The target was the toxin ParE1/3/4 from Sphingomonas.

Target sequence: MSVFCVEPTADQRLDEIYEFTADLWGEQQADLYIQRLFDRFAAIAARRVPWRALPPDFGVPLYFARAEHHVVYWRERADRAIGIVTILHERMHQLERLRAVWEP

Starting minibinder: NELDEAFDMVEIFLELLEEMAENADDPEERDRALKLYDLFMDFLESLEFIESSSGGDEEEREEEERKVLKKYSKSLKKAIEKLEKFFERQ

This is the structural model for those sequences.
Amino acid sequence: MSVFCVEPTADQRLDEIYEFTADLWGEQQADLYIQRLFDRFAAIAARRVPWRALPPDFGVPLYFARAEHHVVYWRERADRAIGIVTILHERMHQLERLRAVWEP
Amino acid sequence: NELDEAFDMVEIFLELLEEMAENADDPEERDRALKLYDLFMDFLESLEFIESSSGGDEEEREEEERKVLKKYSKSLKKAIEKLEKFFERQ
Repeated sequence: MSVFCVEPTADQRLDEIYEFTADLWGEQQADLYIQRLFDRFAAIAARRVPWRALPPDFGVPLYFARAEHHVVYWRERADRAIGIVTILHERMHQLERLRAVWEP
Repeated sequence: NELDEAFDMVEIFLELLEEMAENADDPEERDRALKLYDLFMDFLESLEFIESSSGGDEEEREEEERKVLKKYSKSLKKAIEKLEKFFERQ
């Protein structure tokens, strides 16, 4: 069975996402949203989500996929487990793509 | 074509700046978003002028586009930085 772990940076991001969502929509909505993100992590680990890789920089490839209004980044770890590396809001992902196009 | 890409980009920035203004908690943050929105509206109008120009010389249009992109390059960088700061914790 494929498993995942949440790495420290992603864990901090989950706290931030929870706090933002709870402030805007209340704790019940924040709980549901975090649950949906974790369901997505499980689907990624089970290979039920297409694995799209960023261009390899060095070492282990980094993959990404959309989850709700966020983009999840993960890497493959030992024993076919995955590590959730970080999570960006979809607008942050969009801005990174625009910056790359705009800068010569 | 490159003009279409510039339109798409500016329209995305306008959408993002409107979202920032709408959801900003801080009046100063809202004011900054609205000022950038107005500036990007000017940017959009400049692109519209290039598109509506008669003549159809593609090389001339590309040169004019580069001038407009250069004119707004600092505003683009500032907008990206403000938008990143606004969305980074979400």

Nothing here was measured: every structure and every effect on binding is a computational prediction.

The first variant, I12T, was predicted to destabilize the complex. I12, in the binder's first helix, had rested against the target's Q94 and L98, and with threonine the binder could not be placed reliably. A smaller, more polar side chain presumably covered L98 less well.

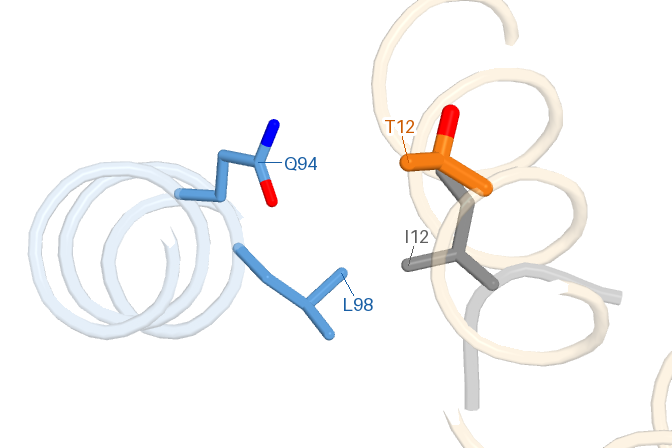
I12T beside the target's Q94 and L98, with the old side chain in gray, the new one in orange and target residues in blue. In every panel, a dashed line is a polar contact in that particular model; the text follows the consensus of the predictions, so the two can differ.

I12L+F87M was also expected to hurt. F87, in the third helix, had lain against the target's R91 and M92. Both replacements kept hydrophobic character but changed shape, and methionine gave up a flat ring. The binding mode became uncertain, and neither mutation could be blamed alone.

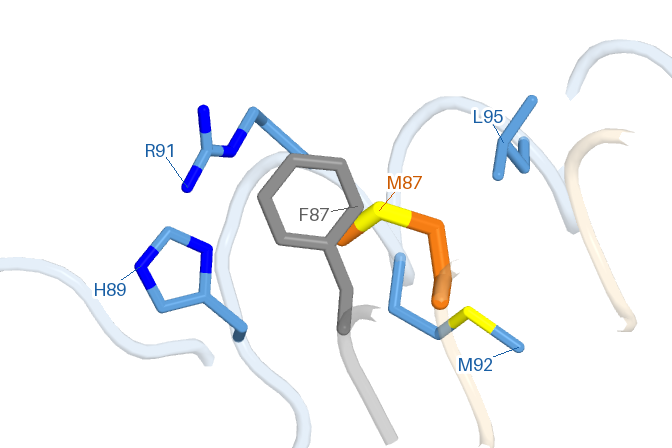
F87M with the target's H89, R91, M92 and L95.

L83I+E84Q+R89P was computed to be unfavorable. L83 had contacted the target's L95, while E84 lay against M92 and L95 and formed a salt bridge with R99, despite the like charge of E96 nearby. R89, in the terminal loop, had only grazed the target. No dependable arrangement emerged; the lost charge, the β-branched isoleucine or the rigid proline could each have contributed.

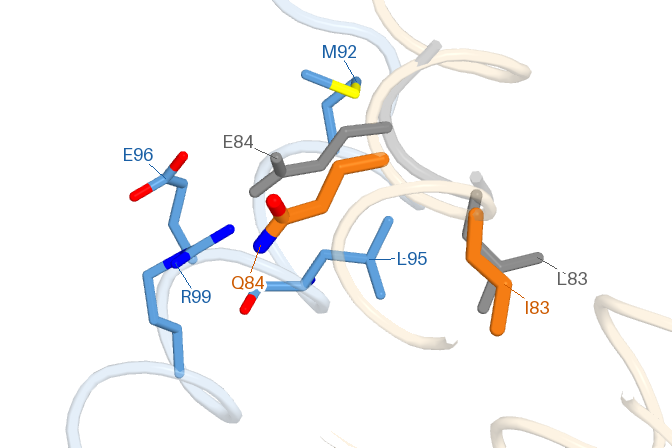
L83I and E84Q, laid onto the earlier pose, with the target's M92, L95, E96 and R99.

F87Y was predicted to stabilize the complex. Tyrosine kept the contacts with the target's R91 and M92 and added H89, although the binder's E88 lost touch with M92. A ring with a polar tip plausibly suited a site bordered by histidine and arginine. This became the best design so far.

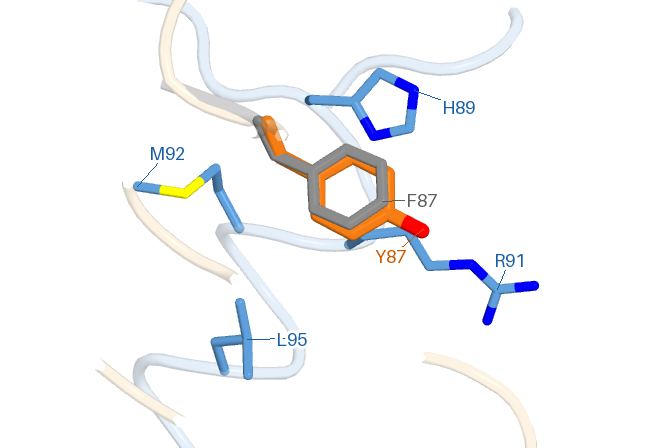
F87Y with the target's H89, R91, M92 and L95.

On that background, M9Y+E15Q+L69F was expected to hurt badly. M9 and L69 had both touched the target's W102, and E15 had paired with R91. With the binder's position now unresolved, I could only suspect crowding by two new rings near the tryptophan, or the missing salt bridge.

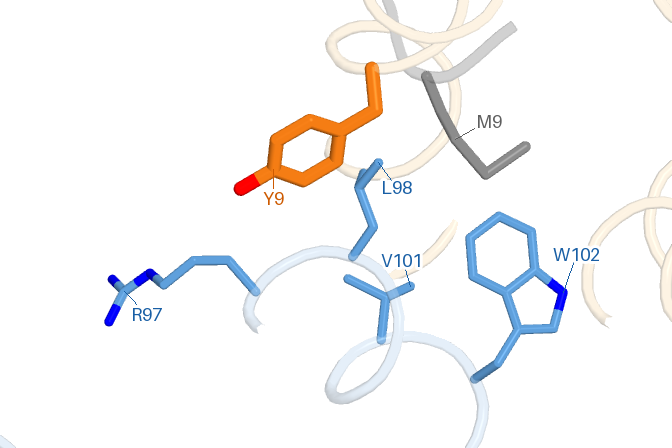
M9Y with the target's R97, L98, V101 and W102.

E15Y+E88Y was computed to be strongly unfavorable. Besides E15's salt bridge to the target's R91, E88 had made a backbone hydrogen bond to R13. That bond needed no particular side chain, so lost charge or added bulk seemed likelier causes, but the model was too uncertain to tell.

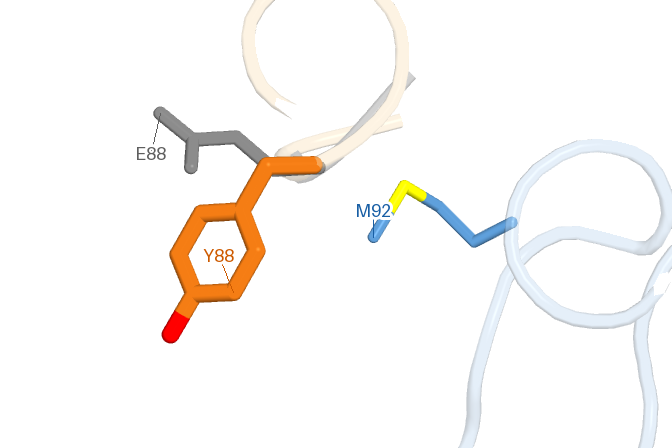
E88Y beside the target's M92.

A large destabilization was predicted for Y87Q+R89K. Y87 had contacted the target's H89, R91 and M92, and R89 had by now formed a salt bridge with E16. No credible docking remained. Lysine preserved the charge, whereas glutamine removed a broad aromatic surface.

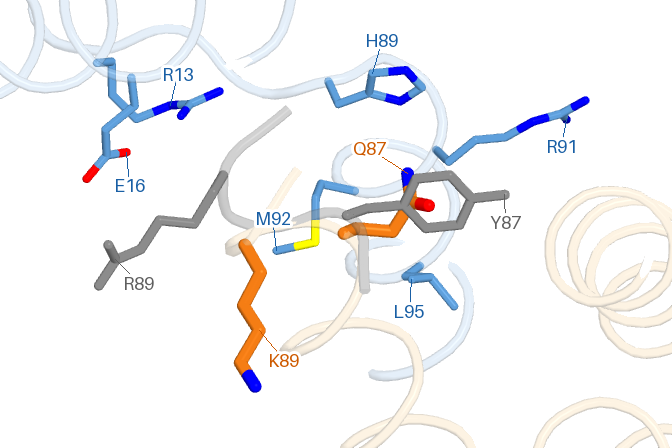
Y87Q and R89K, laid onto the earlier pose, with the target's R13, E16, H89, R91, M92 and L95.

L83E by itself was expected to hurt severely. The binder's leucine had met the target's L95, and glutamate left no well-defined complex. Burying a carboxylate against a hydrocarbon side chain costs its hydration, which probably explained the result.

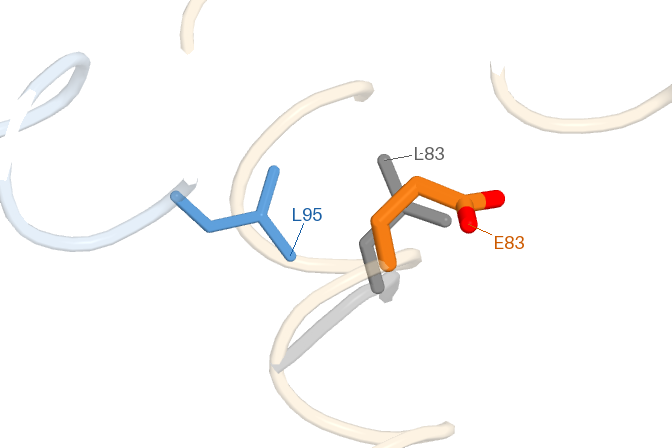
L83E beside the target's L95.

L76D was likewise computed to be highly unfavorable. L76, further up the third helix, had leaned on the target's W102, and the variant found no reliable placement. Aspartate is short, charged and a poor helix former, so it may have harmed both the contact and the helix.

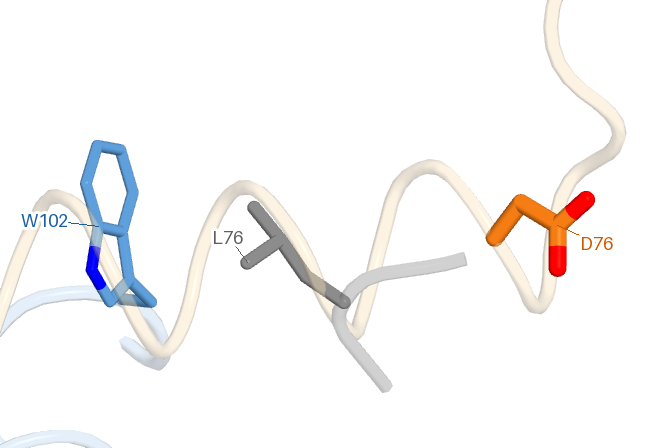
L76D, laid onto the earlier pose, with the target's W102.

Next, R89K alone was expected to help. The arginine's salt bridge with the target's E16 gave way to a simple packing contact, which did not obviously explain the gain. It did point to Y87Q as the damaging half of the earlier pair. K89 joined Y87 in the best design so far.

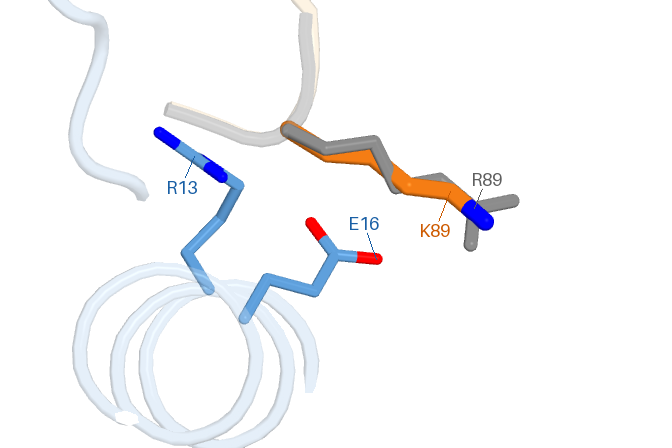
R89K with the target's R13 and E16.

E5Q+I80L was predicted to leave stability essentially unchanged. Binder position 5 had no consistent partner before or after. I80 had only brushed the target's R99, whereas leucine lay against both L95 and R99. The extra contact brought no net benefit, and neither mutation was kept.

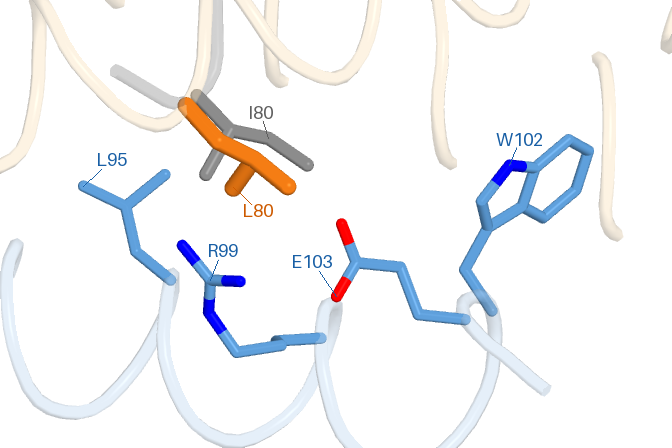
I80L with the target's L95, R99, W102 and E103.

E2R+M9I+L16I was computed to be favorable, and the contacts along the first helix rearranged. M9 had touched the target's L98 and W102, whereas I9 met Q94, R97 and L98. I16 kept R91 but let go of L95, and the new R2 just reached V101. Elsewhere, E5 gained a salt bridge with R97, F13 moved from L98 to R91, and I12 left Q94 and L98. The helix had apparently found a better seat, though no single mutation could take the credit. All three were carried forward.

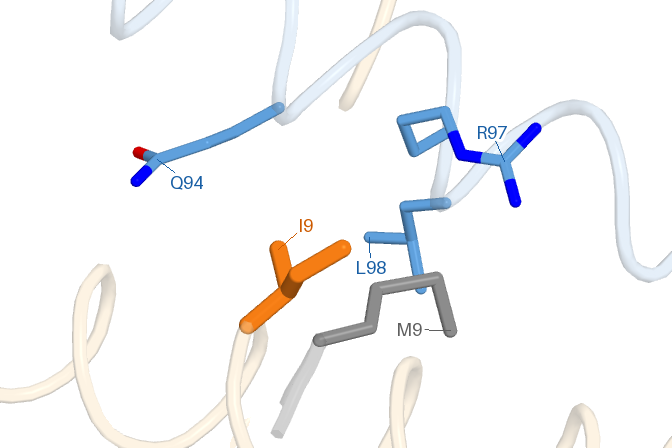
M9I, with the old binder laid onto the new pose, beside the target's Q94, R97 and L98.

I9T+I80Q+E88I was predicted to destabilize the complex greatly. T9 touched the target's L98 and W102, giving up Q94 and R97, and the E5–R97 salt bridge disappeared. I80 had been lying against L95, L98 and R99; glutamine lost L98 but hydrogen-bonded to W102 and the L95 backbone. I88 kept the backbone bond to R13 and added M92. The new hydrogen bonds may have been poor compensation for putting two polar residues on a hydrophobic surface.

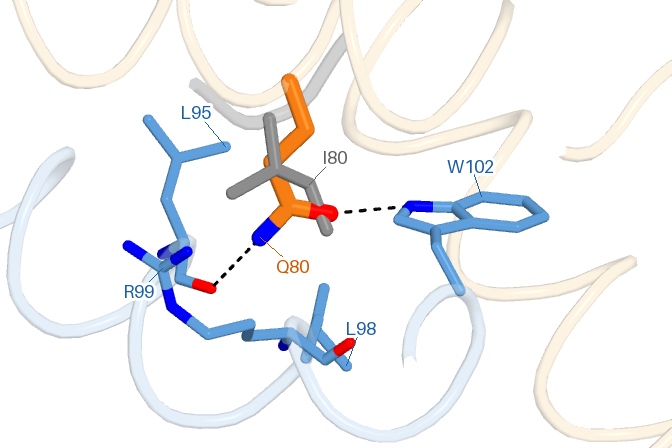
I80Q with the target's L95, L98, R99 and W102.

A6F was expected to hurt. Alanine had scarcely reached the target's L98 and V101, while phenylalanine pressed against both and against W102. The binder's F13 and S73 gained contacts too, but F43 lost W102 and E5 no longer packed against R97. The ring perhaps displaced its neighbors more than it filled a gap.

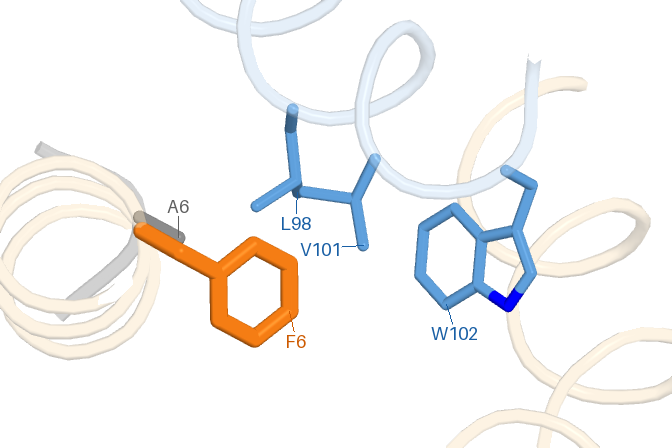
A6F with the target's L98, V101 and W102.

The computed effect of I16T+F43Y+Y87W was very unfavorable. I16 had contacted the target's R91, F43 in the second helix had touched W102, and Y87 had met H89 and R91. The binder's placement became doubtful. Added polarity at 16 or 43, or an oversized ring at 87, could have been responsible.

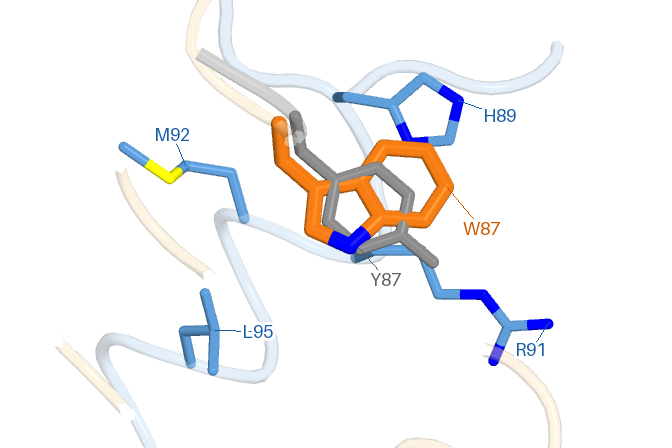
Y87W with the target's H89, R91, M92 and L95.

M41E+E81P was predicted to be destabilizing. Binder position 41 had no lasting target contact either way, and proline lost E81's faint contact with R99. The first helix partly reverted: I12 regained Q94 and L98 and E15 regained R91, while E5 lost R97 and I9 lost Q94. Proline within the third helix may have distorted the scaffold, though M41E could also have contributed.

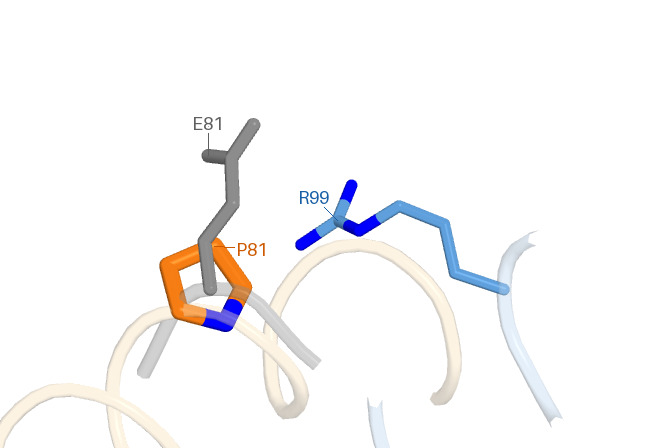
E81P beside the target's R99.

E5D+Y72H was expected neither to help nor to hurt, and was not retained. The shorter aspartate kept the salt bridge with the target's R97 without glutamate's additional packing, and histidine skimmed W102 much as tyrosine had. Either acid seemed adequate at position 5.

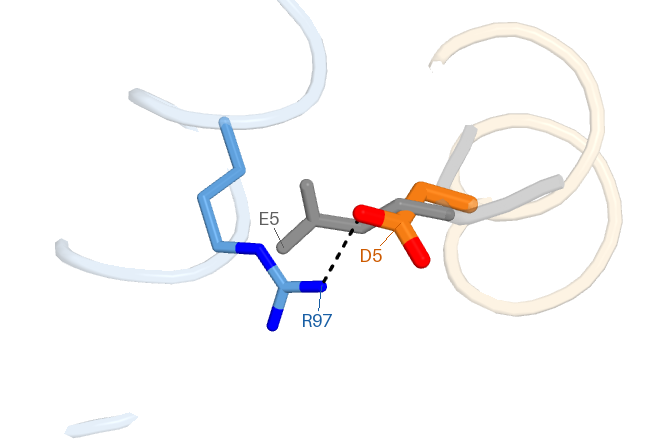
E5D beside the target's R97.

Y72F+K77N was predicted to stabilize the complex and was kept. F72 lost the tyrosine's marginal contact with the target's W102, while N77 exchanged lysine's salt bridge with E103 for hydrogen bonds to both W102 and E103. The binder's S73 and I80 closed against W102, although F43 lost that contact and L69 lost a backbone hydrogen bond to it. A snugger third helix was a plausible explanation, but the two mutations were never tested separately.

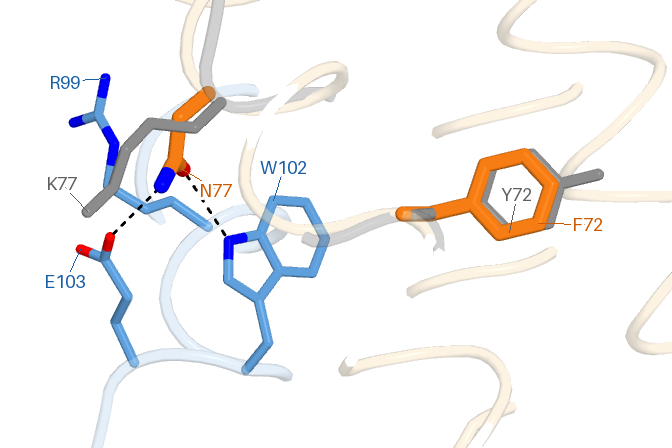
K77N and Y72F with the target's R99, W102 and E103.

That last variant was the best overall. It carried E2R+M9I+L16I+Y72F+K77N+F87Y+R89K, had a confidently modelled interface, and was predicted to bind far better than the starting design.

Final sequence: NRLDEAFDIVEIFLEILEEMAENADDPEERDRALKLYDLFMDFLESLEFIESSSGGDEEEREEEERKVLKKFSKSLNKAIEKLEKFYEKQ

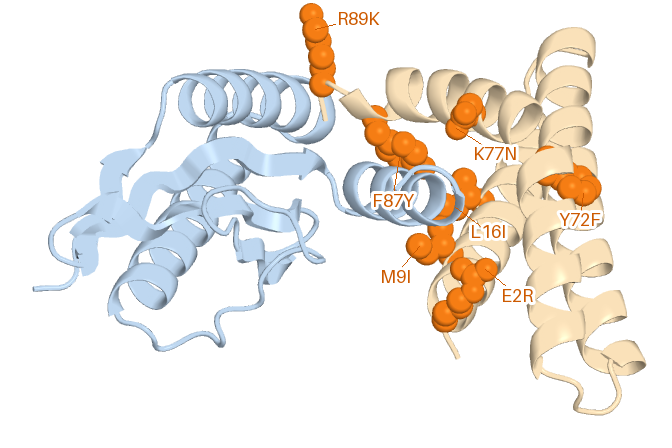
The final complex, with the target in pale blue, the binder in pale orange and side chains that differ from the start as orange spheres.

For this target, the predictions favored two binder helices laying hydrophobic side chains along the stretch from R91 to W102. On the third helix, L83 covered the target's L95, L69 and L76 met W102, and I80 spanned L95, L98, R99 and W102. On the first, I9 and V10 covered L98, while F13 and I16 lay against R91. Position 87, beside the target's H89 and R91, did best with tyrosine.

Polar contacts bordered this core in the favored model: an acid at binder position 5 for the target's R97, E84 for R99, and N77 for W102 and E103. At the binder's end, E88 and Q90 made backbone hydrogen bonds to R13, Q90 also reached H70, and lysine was preferred to arginine at 89.

The predictions argued most clearly against acids at 76 and 83, and also against a large ring at 6 and threonine at 12 in the starting arrangement. Less certainly, because other mutations came with them, they disfavored polar residues at 9 and 80, methionine, glutamine or tryptophan at 87, and proline within the third helix. Extra contacts alone did not ensure a better predicted complex.